The starting design is a 66-residue minibinder that lays its third helix across the strands and loops of its target, a DUF3224 domain-containing protein from Streptomycetaceae. Every structure and binding change described here is a computer prediction, not an observation.

Target: MTEQPTAGTFACDNWQEKPAAGEADNGVRTARASSVNIYRGLVEGTGHCEYTLVYRSGGDGVFSGYERITGAVAGRKGSLVLEHRGTFSATTISCALTVVPGSGTDELTGVTGSGGFTASHGEEATAYAFEAEWAAAG

Starting design: MTEKEKKRYARYGIYPLPEEIIAKIEEEAREKLAEEGITDFGIIFQFVKEMKKVGAKYRKEEKEKQ

Predicted complex (target, then binder):
Amino acid sequence: MTEQPTAGTFACDNWQEKPAAGEADNGVRTARASSVNIYRGLVEGTGHCEYTLVYRSGGDGVFSGYERITGAVAGRKGSLVLEHRGTFSATTISCALTVVPGSGTDELTGVTGSGGFTASHGEEATAYAFEAEWAAAG
Amino acid sequence: MTEKEKKRYARYGIYPLPEEIIAKIEEEAREKLAEEGITDFGIIFQFVKEMKKVGAKYRKEEKEKQ
């Protein structure tokens, strides 16, 4: 509903993928993947992703997974976990991001938030939107 | 080569290399990614980085021919 502004970029590295379940009669298959994201902007740091992917027969599909980010968010140092949930085609990945409640450490204790990204073939880095919230300290 | 393509390749750091060299760069980048099993979902994330890496090699080799 509400459009979120771009908060920064990340670059994905070290993509590794392997089959998880064999191909069904209708061409659907699953895979597991991992990667490392290098964040700049509102988020500064490194994320480690683990995904489960579902490829339909046309090569498009859906995915979900989790990413642990270590670094800083809006200048607050610590780590947090993001849930990733999205869809993809041959050229585009669309993903919603949600902070896993309770996952924040150190200065990120109590963080909540959401965001997303769209990654397109031919782009070096992916712009992301993200809004983080904390309880007021008083 | 279109103006759009020129701008894209310039962002990759491989324009204004000759078109035939850019084609070799793309072919090699795709081959290297395929050797690592990156041909589906992950290529969206990794293609440009590999293009830039291979492109830097070709720029260095072109410079050394002088």
């Amino acid at each position: 509903m509400t459009e979120q502004p771009t908060a920064g970029t990340f670059a994905c590295d070290n993509w590794q993928e392997k089959p998880a379940a064999g191909e069904a009669d209708n061409g659907v298959r699953t895979a597991r993947a991992s990667s490392v994201n290098i964040y700049r902007g509102l988020v500064e740091g490194t994320g480690h992703c683990e995904y489960t992917l579902v490829y339909r027969s046309g090569g498009d599909g859906v995915f979900s997974g989790y990413e642990r980010i270590t670094g800083a968010v809006a200048g607050r140092k610590g780590s947090l976990v993001l849930e990733h949930r999205g869809t993809f085609s041959a050229t585009t990945i669309s993903c919603a991001l949600t902070v896993v409640p309770g996952s924040g450490t150190d200065e990120l204790t109590g963080v909540t938030g959401s965001g997303g990204f769209t990654a397109s073939h031919g782009e070096e880095a992916t712009a992301y939107a993200f809004e983080a919230e904390w309880a007021a300290a008083g | 080569m279109t103006e759009k393509e020129k701008k894209r390749y310039a962002r990759y750091g491989i324009y204004p290399l000759p078109e035939e060299i850019i084609a070799k760069i793309e072919e090699e980048a795709r081959e290297k990614l395929a050797e690592e099993g990156i041909t589906d979902f992950g290529i969206i994330f990794q293609f440009v980085k590999e293009m830039k890496k291979v492109g830097a090699k070709y720029r260095k080799e072109e410079k050394e021919k002088q």

The binder's Phe41, Ile44 and Phe45 cover a largely hydrophobic patch around target Trp15 and Ile93, while its Phe47 and Val48 meet the target loop running from His121 to Glu124. Binder Asp40, Lys49 and Lys52 form salt bridges with target Arg29, Asp13 and Glu124, respectively. Each step mutates the incumbent, the best binder so far.

## Step 1: F45K+K49T

Q: Does F45K+K49T bind more tightly or more loosely than the starting design?

A: Far more loosely, the prediction says, with no reliable pose. Phe45 sits against target Phe10, Trp15 and Phe117, probably a costly place for a charge. Threonine also cannot replace Lys49's salt bridge.

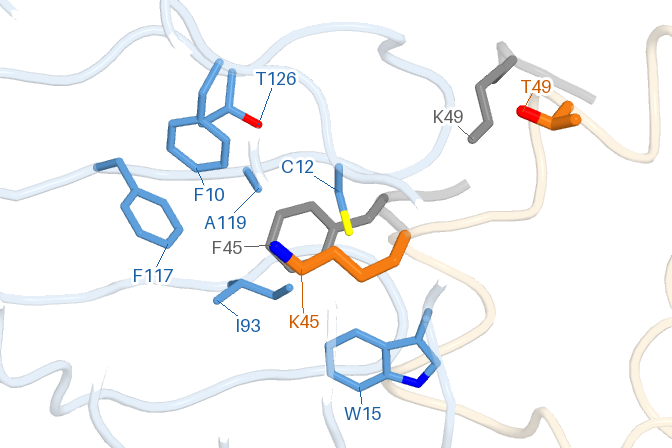
F45K+K49T near target Phe10, Trp15 and Phe117, with old side chains gray, new ones orange and target residues blue. These views use one predicted model apiece and draw its polar contacts as dashes; some don't hold up in repeat predictions, and the text doesn't count them.

## Step 2: Y12N+F41S

Q: Does Y12N+F41S make a weaker binder?

A: Yes, predicted binding is much weaker, and the binder's placement becomes uncertain. Serine is too small to match Phe41's reach across target Trp15, Tyr55 and Phe88. Replacing Tyr12 also risks its hydrogen bond to the backbone of target Gly122.

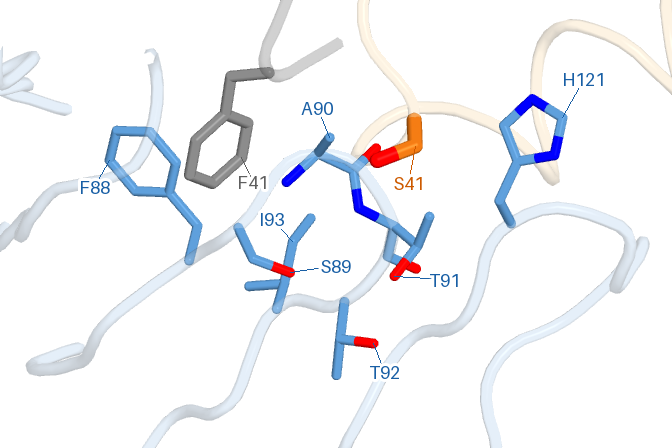
F41S, overlaid on the earlier pose, near target Phe88 and Ile93.

## Step 3: I43Q+F45W+Q46R+F47L

Q: Is I43Q+F45W+Q46R+F47L stronger or weaker than the incumbent?

A: Much weaker, as modelled, with no settled pose. Tryptophan may crowd Phe45's hydrophobic site, and leucine removes the ring lying against target His121, but no single mutation can take the blame.

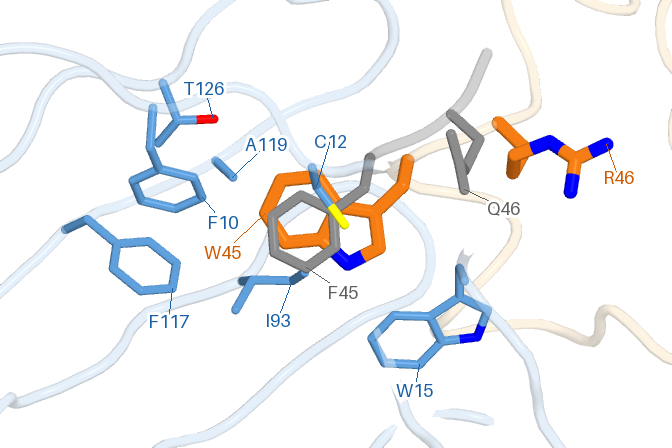
F45W+Q46R near target Cys12, Trp15 and Ile93.

## Step 4: Q46M+E62Y

Q: Would Q46M+E62Y outcompete the incumbent?

A: Yes, it is predicted to, and both mutations carry forward. Met46 keeps glutamine's contacts with target Asp13 and Trp15 and adds target Cys12. Elsewhere, binder Arg8 now rests on target Gly122. Position 62 makes no lasting contact before or after, so methionine's greasier side chain is the likelier cause, though it is not tested alone.

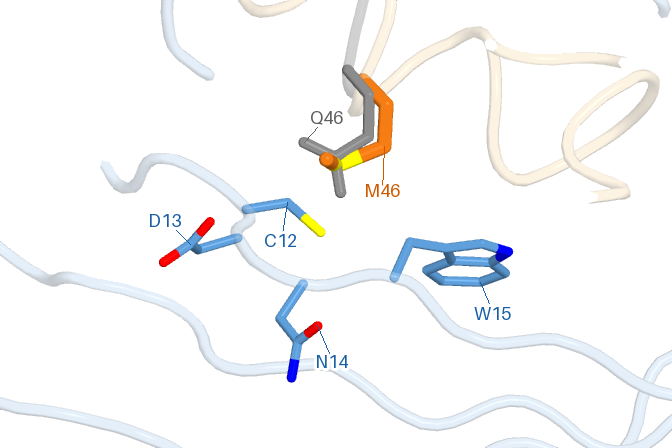
Q46M beside target Cys12, Asp13 and Trp15.

## Step 5: V48K

Q: Would V48K disrupt binding?

A: Yes, predicted binding suffers badly. Val48 lies against target Gly122, Glu123 and Glu124, so a positive charge might seem a natural fit. Yet no dependable pose emerges, and the contacts don't explain why.

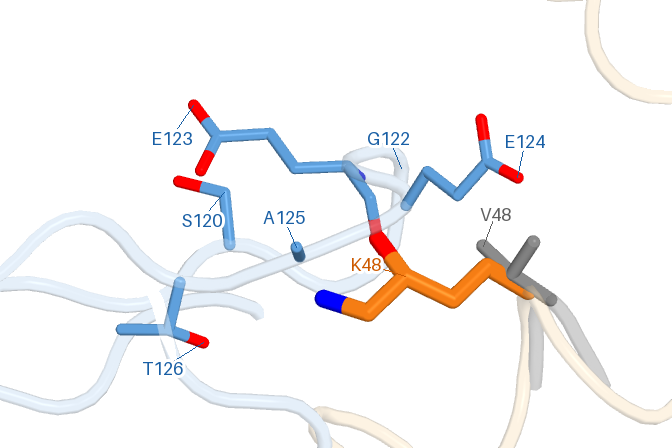
V48K beside target Gly122, Glu123 and Glu124.

## Step 6: V48Y

Q: What happens to binding with V48Y?

A: It is expected to stay about level, so the incumbent stands. Tyrosine touches the same loop residues as valine, suggesting there is room for a ring. However, binder Arg8 loses target Gly122, and binder Lys52 loses its salt bridge.

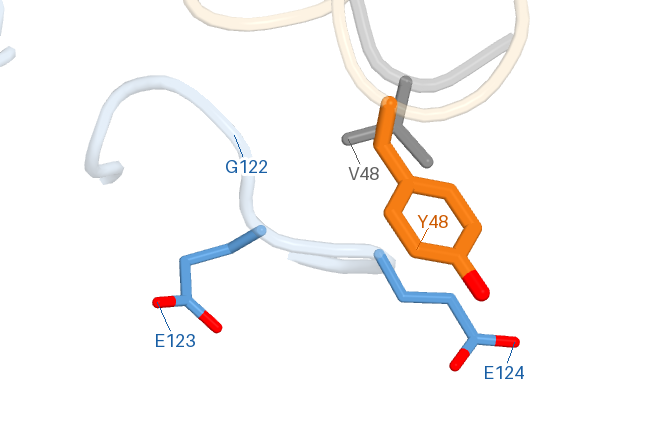
V48Y against target Gly122, Glu123 and Glu124.

## Step 7: R11L+D40N+M46L+V48L

Q: Does R11L+D40N+M46L+V48L tighten or loosen binding?

A: It loosens computed binding sharply, leaving the pose unresolved. Neutral asparagine cannot keep Asp40's salt bridge to target Arg29. That is one plausible cost, but the packing side chains at 46 and 48 change shape too.

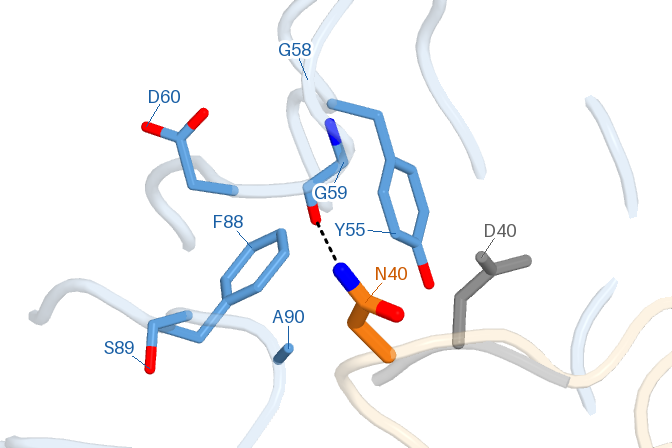
D40N near target Tyr55, Asp60 and Phe88.

## Step 8: V48A

Q: Does V48A weaken the binder?

A: No, it is predicted to be stronger and becomes the incumbent. Ala48 still meets target Glu123 and Glu124 while letting go of Gly122. Alanine suits a helix better than branched valine and may sit more easily against this loop. Size alone is an unlikely explanation, since tyrosine is tolerated.

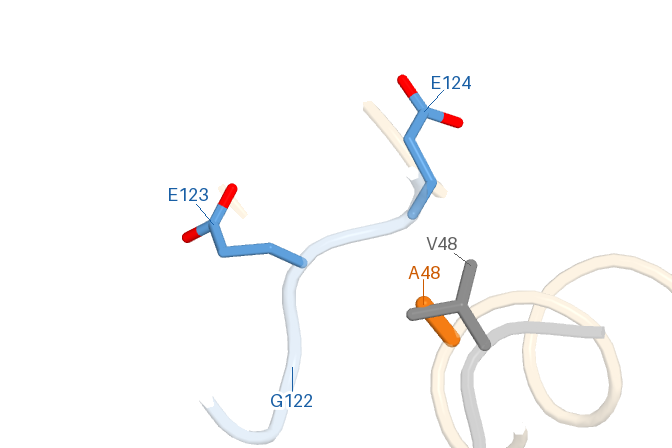
V48A beside target Gly122, Glu123 and Glu124.

## Step 9: R8E+F41Y+F47Y+K49L

Q: Which better describes R8E+F41Y+F47Y+K49L, stronger or weaker?

A: Far weaker in the prediction, with no trustworthy pose. Tyr41 would bring a hydroxyl into the hydrophobic site lined by target Leu53, Phe63 and Phe88. Leu49 cannot pair with target Asp13, and R8E reverses a charge beside the target loop. Any of these could contribute.

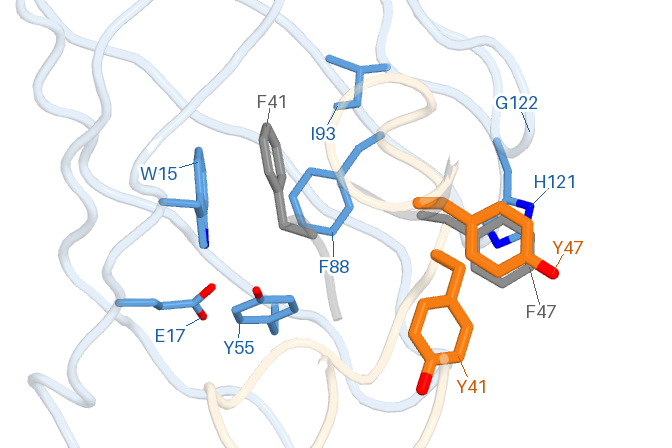
F41Y+F47Y, overlaid on the earlier pose, near target Trp15, Phe88 and His121.

## Step 10: F41N

Q: Would F41N beat the incumbent to the target?

A: No, it is expected to lose heavily, and it cannot be placed with confidence. This step isolates Phe41, whose ring nestles among target Trp15, Tyr51, Leu53, Tyr55, Phe63, Phe88 and Ile93. A small polar amide presumably leaves that pocket poorly filled.

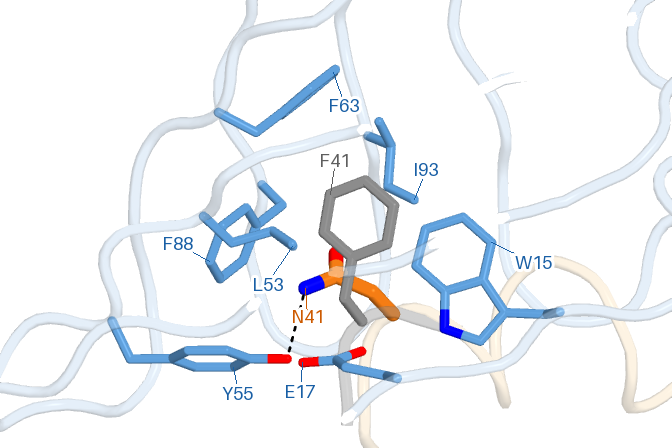
F41N among target Trp15, Tyr55, Phe63 and Phe88.

## Step 11: G42P+I44S+F45I+A48I

Q: Would G42P+I44S+F45I+A48I disturb binding?

A: Yes, modelled binding falls steeply, and no clear pose remains. Serine gives up the hydrophobic bulk that Ile44 sets against target Ala90 through Ile93. Proline may distort the helix, and the branched isoleucines may fit poorly.

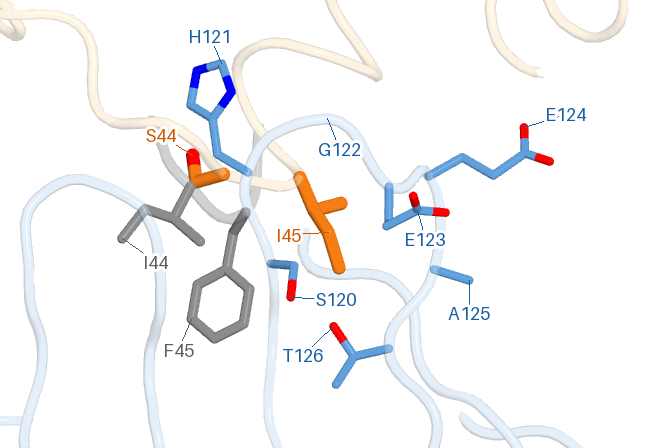
I44S+F45I, overlaid on the earlier pose, near target Ser120 through Thr126.

## Step 12: R8K+R30E+F45H+K49H

Q: How does binding respond to R8K+R30E+F45H+K49H?

A: It is predicted to deteriorate greatly. His45 puts a more polar ring in the hydrophobic patch and no longer reaches target Phe117 or Ala119. His49 only grazes target Asp13, giving up the salt bridge, while binder positions 8 and 30 lose touch with the target.

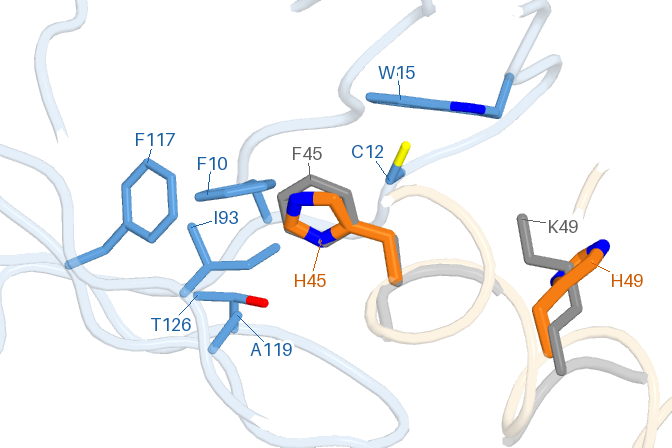
F45H+K49H near target Phe10, Trp15 and Phe117.

## Step 13: I44L+K49E

Q: Does I44L+K49E hold the target more tightly or more loosely?

A: Much more loosely, by computation. Leu44 keeps target Thr91 and Ile93 and gains His121, but loses Ala90, Thr92, Ala119 and Ser120, hinting that shape matters here. Glu49 forfeits the salt bridge and may be repelled by target Asp13.

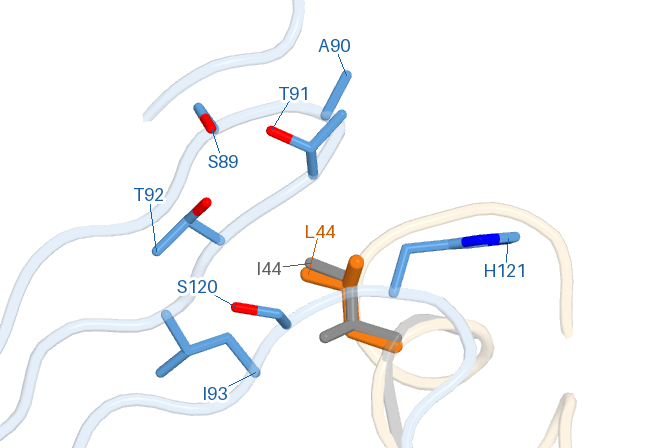
I44L beside target Thr91, Ile93 and His121.

## Step 14: K7E+E26D+F45L+F47Y

Q: Does K7E+E26D+F45L+F47Y make a weaker binder?

A: No, it is modelled as stronger, and all four mutations join the incumbent. Leu45 keeps target Cys12, Trp15 and Ile93 but no longer reaches Phe10, Phe117 or Ala119, so a ring is evidently optional there. Tyr47 still leans on target His121, and binder positions 7 and 26 make no consistent contact. The contacts don't account for the gain.

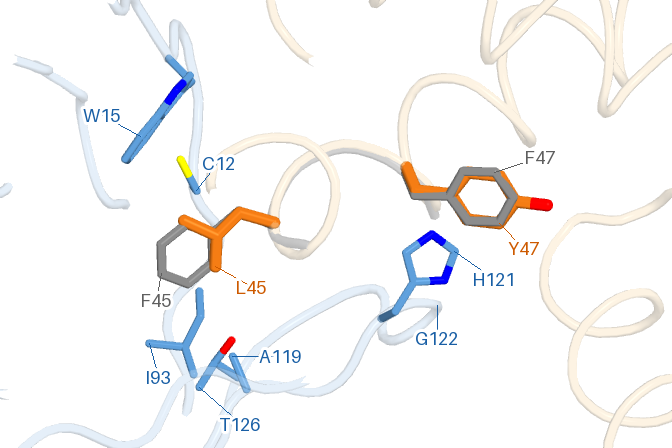
F45L+F47Y near target Trp15, Ile93 and His121.

## Step 15: R30E+I43V+I44L+Y47M

Q: Is R30E+I43V+I44L+Y47M a stronger binder or a weaker one?

A: A far weaker one, the prediction suggests. Leu44 again trades isoleucine's broad footprint for a narrower one, and Met47 merely brushes target His121. Binder Arg11 gains a salt bridge to target Glu123, but binder Asp40 comes close to the like charge of target Glu17.

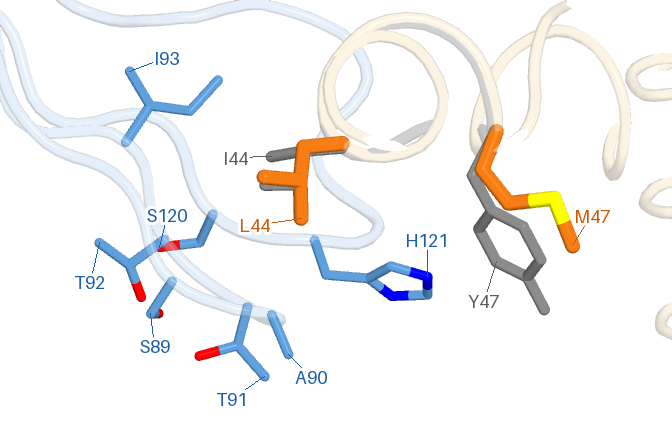
I44L+Y47M near target Thr91, Ile93 and His121.

## Step 16: Y47L+K52E

Q: Would Y47L+K52E outcompete the incumbent?

A: No, it is predicted to lose by a wide margin, without a convincing pose. Leucine removes the ring against target His121, and Glu52 would turn the attraction to target Glu124 into repulsion. Either or both may be responsible.

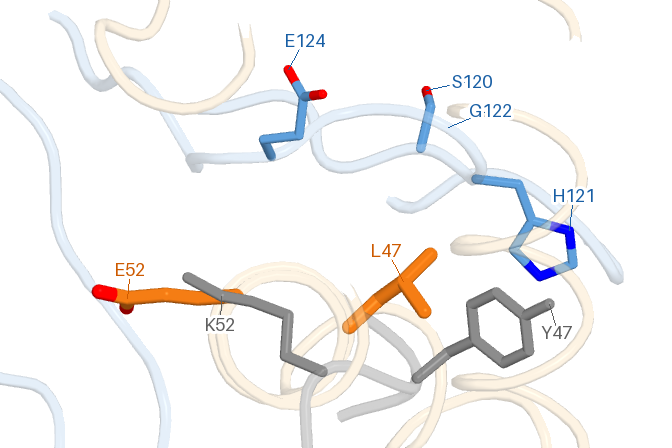
Y47L+K52E near target His121 and Glu124.

## What this target wants

The best design comes from step 14 and carries K7E+E26D+F45L+Q46M+F47Y+V48A+E62Y. It is predicted to bind far better than the start, with a confidently modelled interface.

Final design: MTEKEKERYARYGIYPLPEEIIAKIDEEAREKLAEEGITDFGIILMYAKEMKKVGAKYRKEYKEKQ

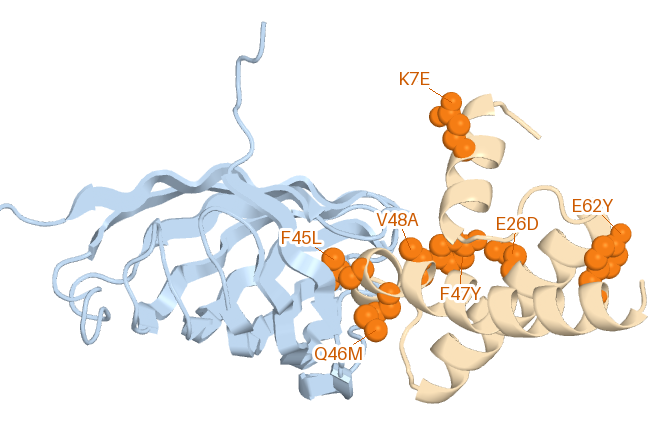
The final complex, with the target pale blue, the binder pale orange and the mutated side chains as orange spheres.

The predictions favor a hydrophobic face on the binder's third helix: phenylalanine in the aromatic pocket at 41, isoleucine at 44, leucine or phenylalanine at 45, and methionine at 46. Against the target loop, they favor an aromatic ring at 47 and alanine at 48. Around this core, binder Asp40, Lys49 and Lys52 match opposite charges on the target, and Tyr12 hydrogen-bonds to its backbone.

The clearest things to avoid are asparagine at 41 and lysine at 48, each tested alone. The predictions also disfavor polar residues at 45, leucine or serine at 44, losing the ring at 47 and breaking the salt bridges, though those lessons rest on mutations made in combination.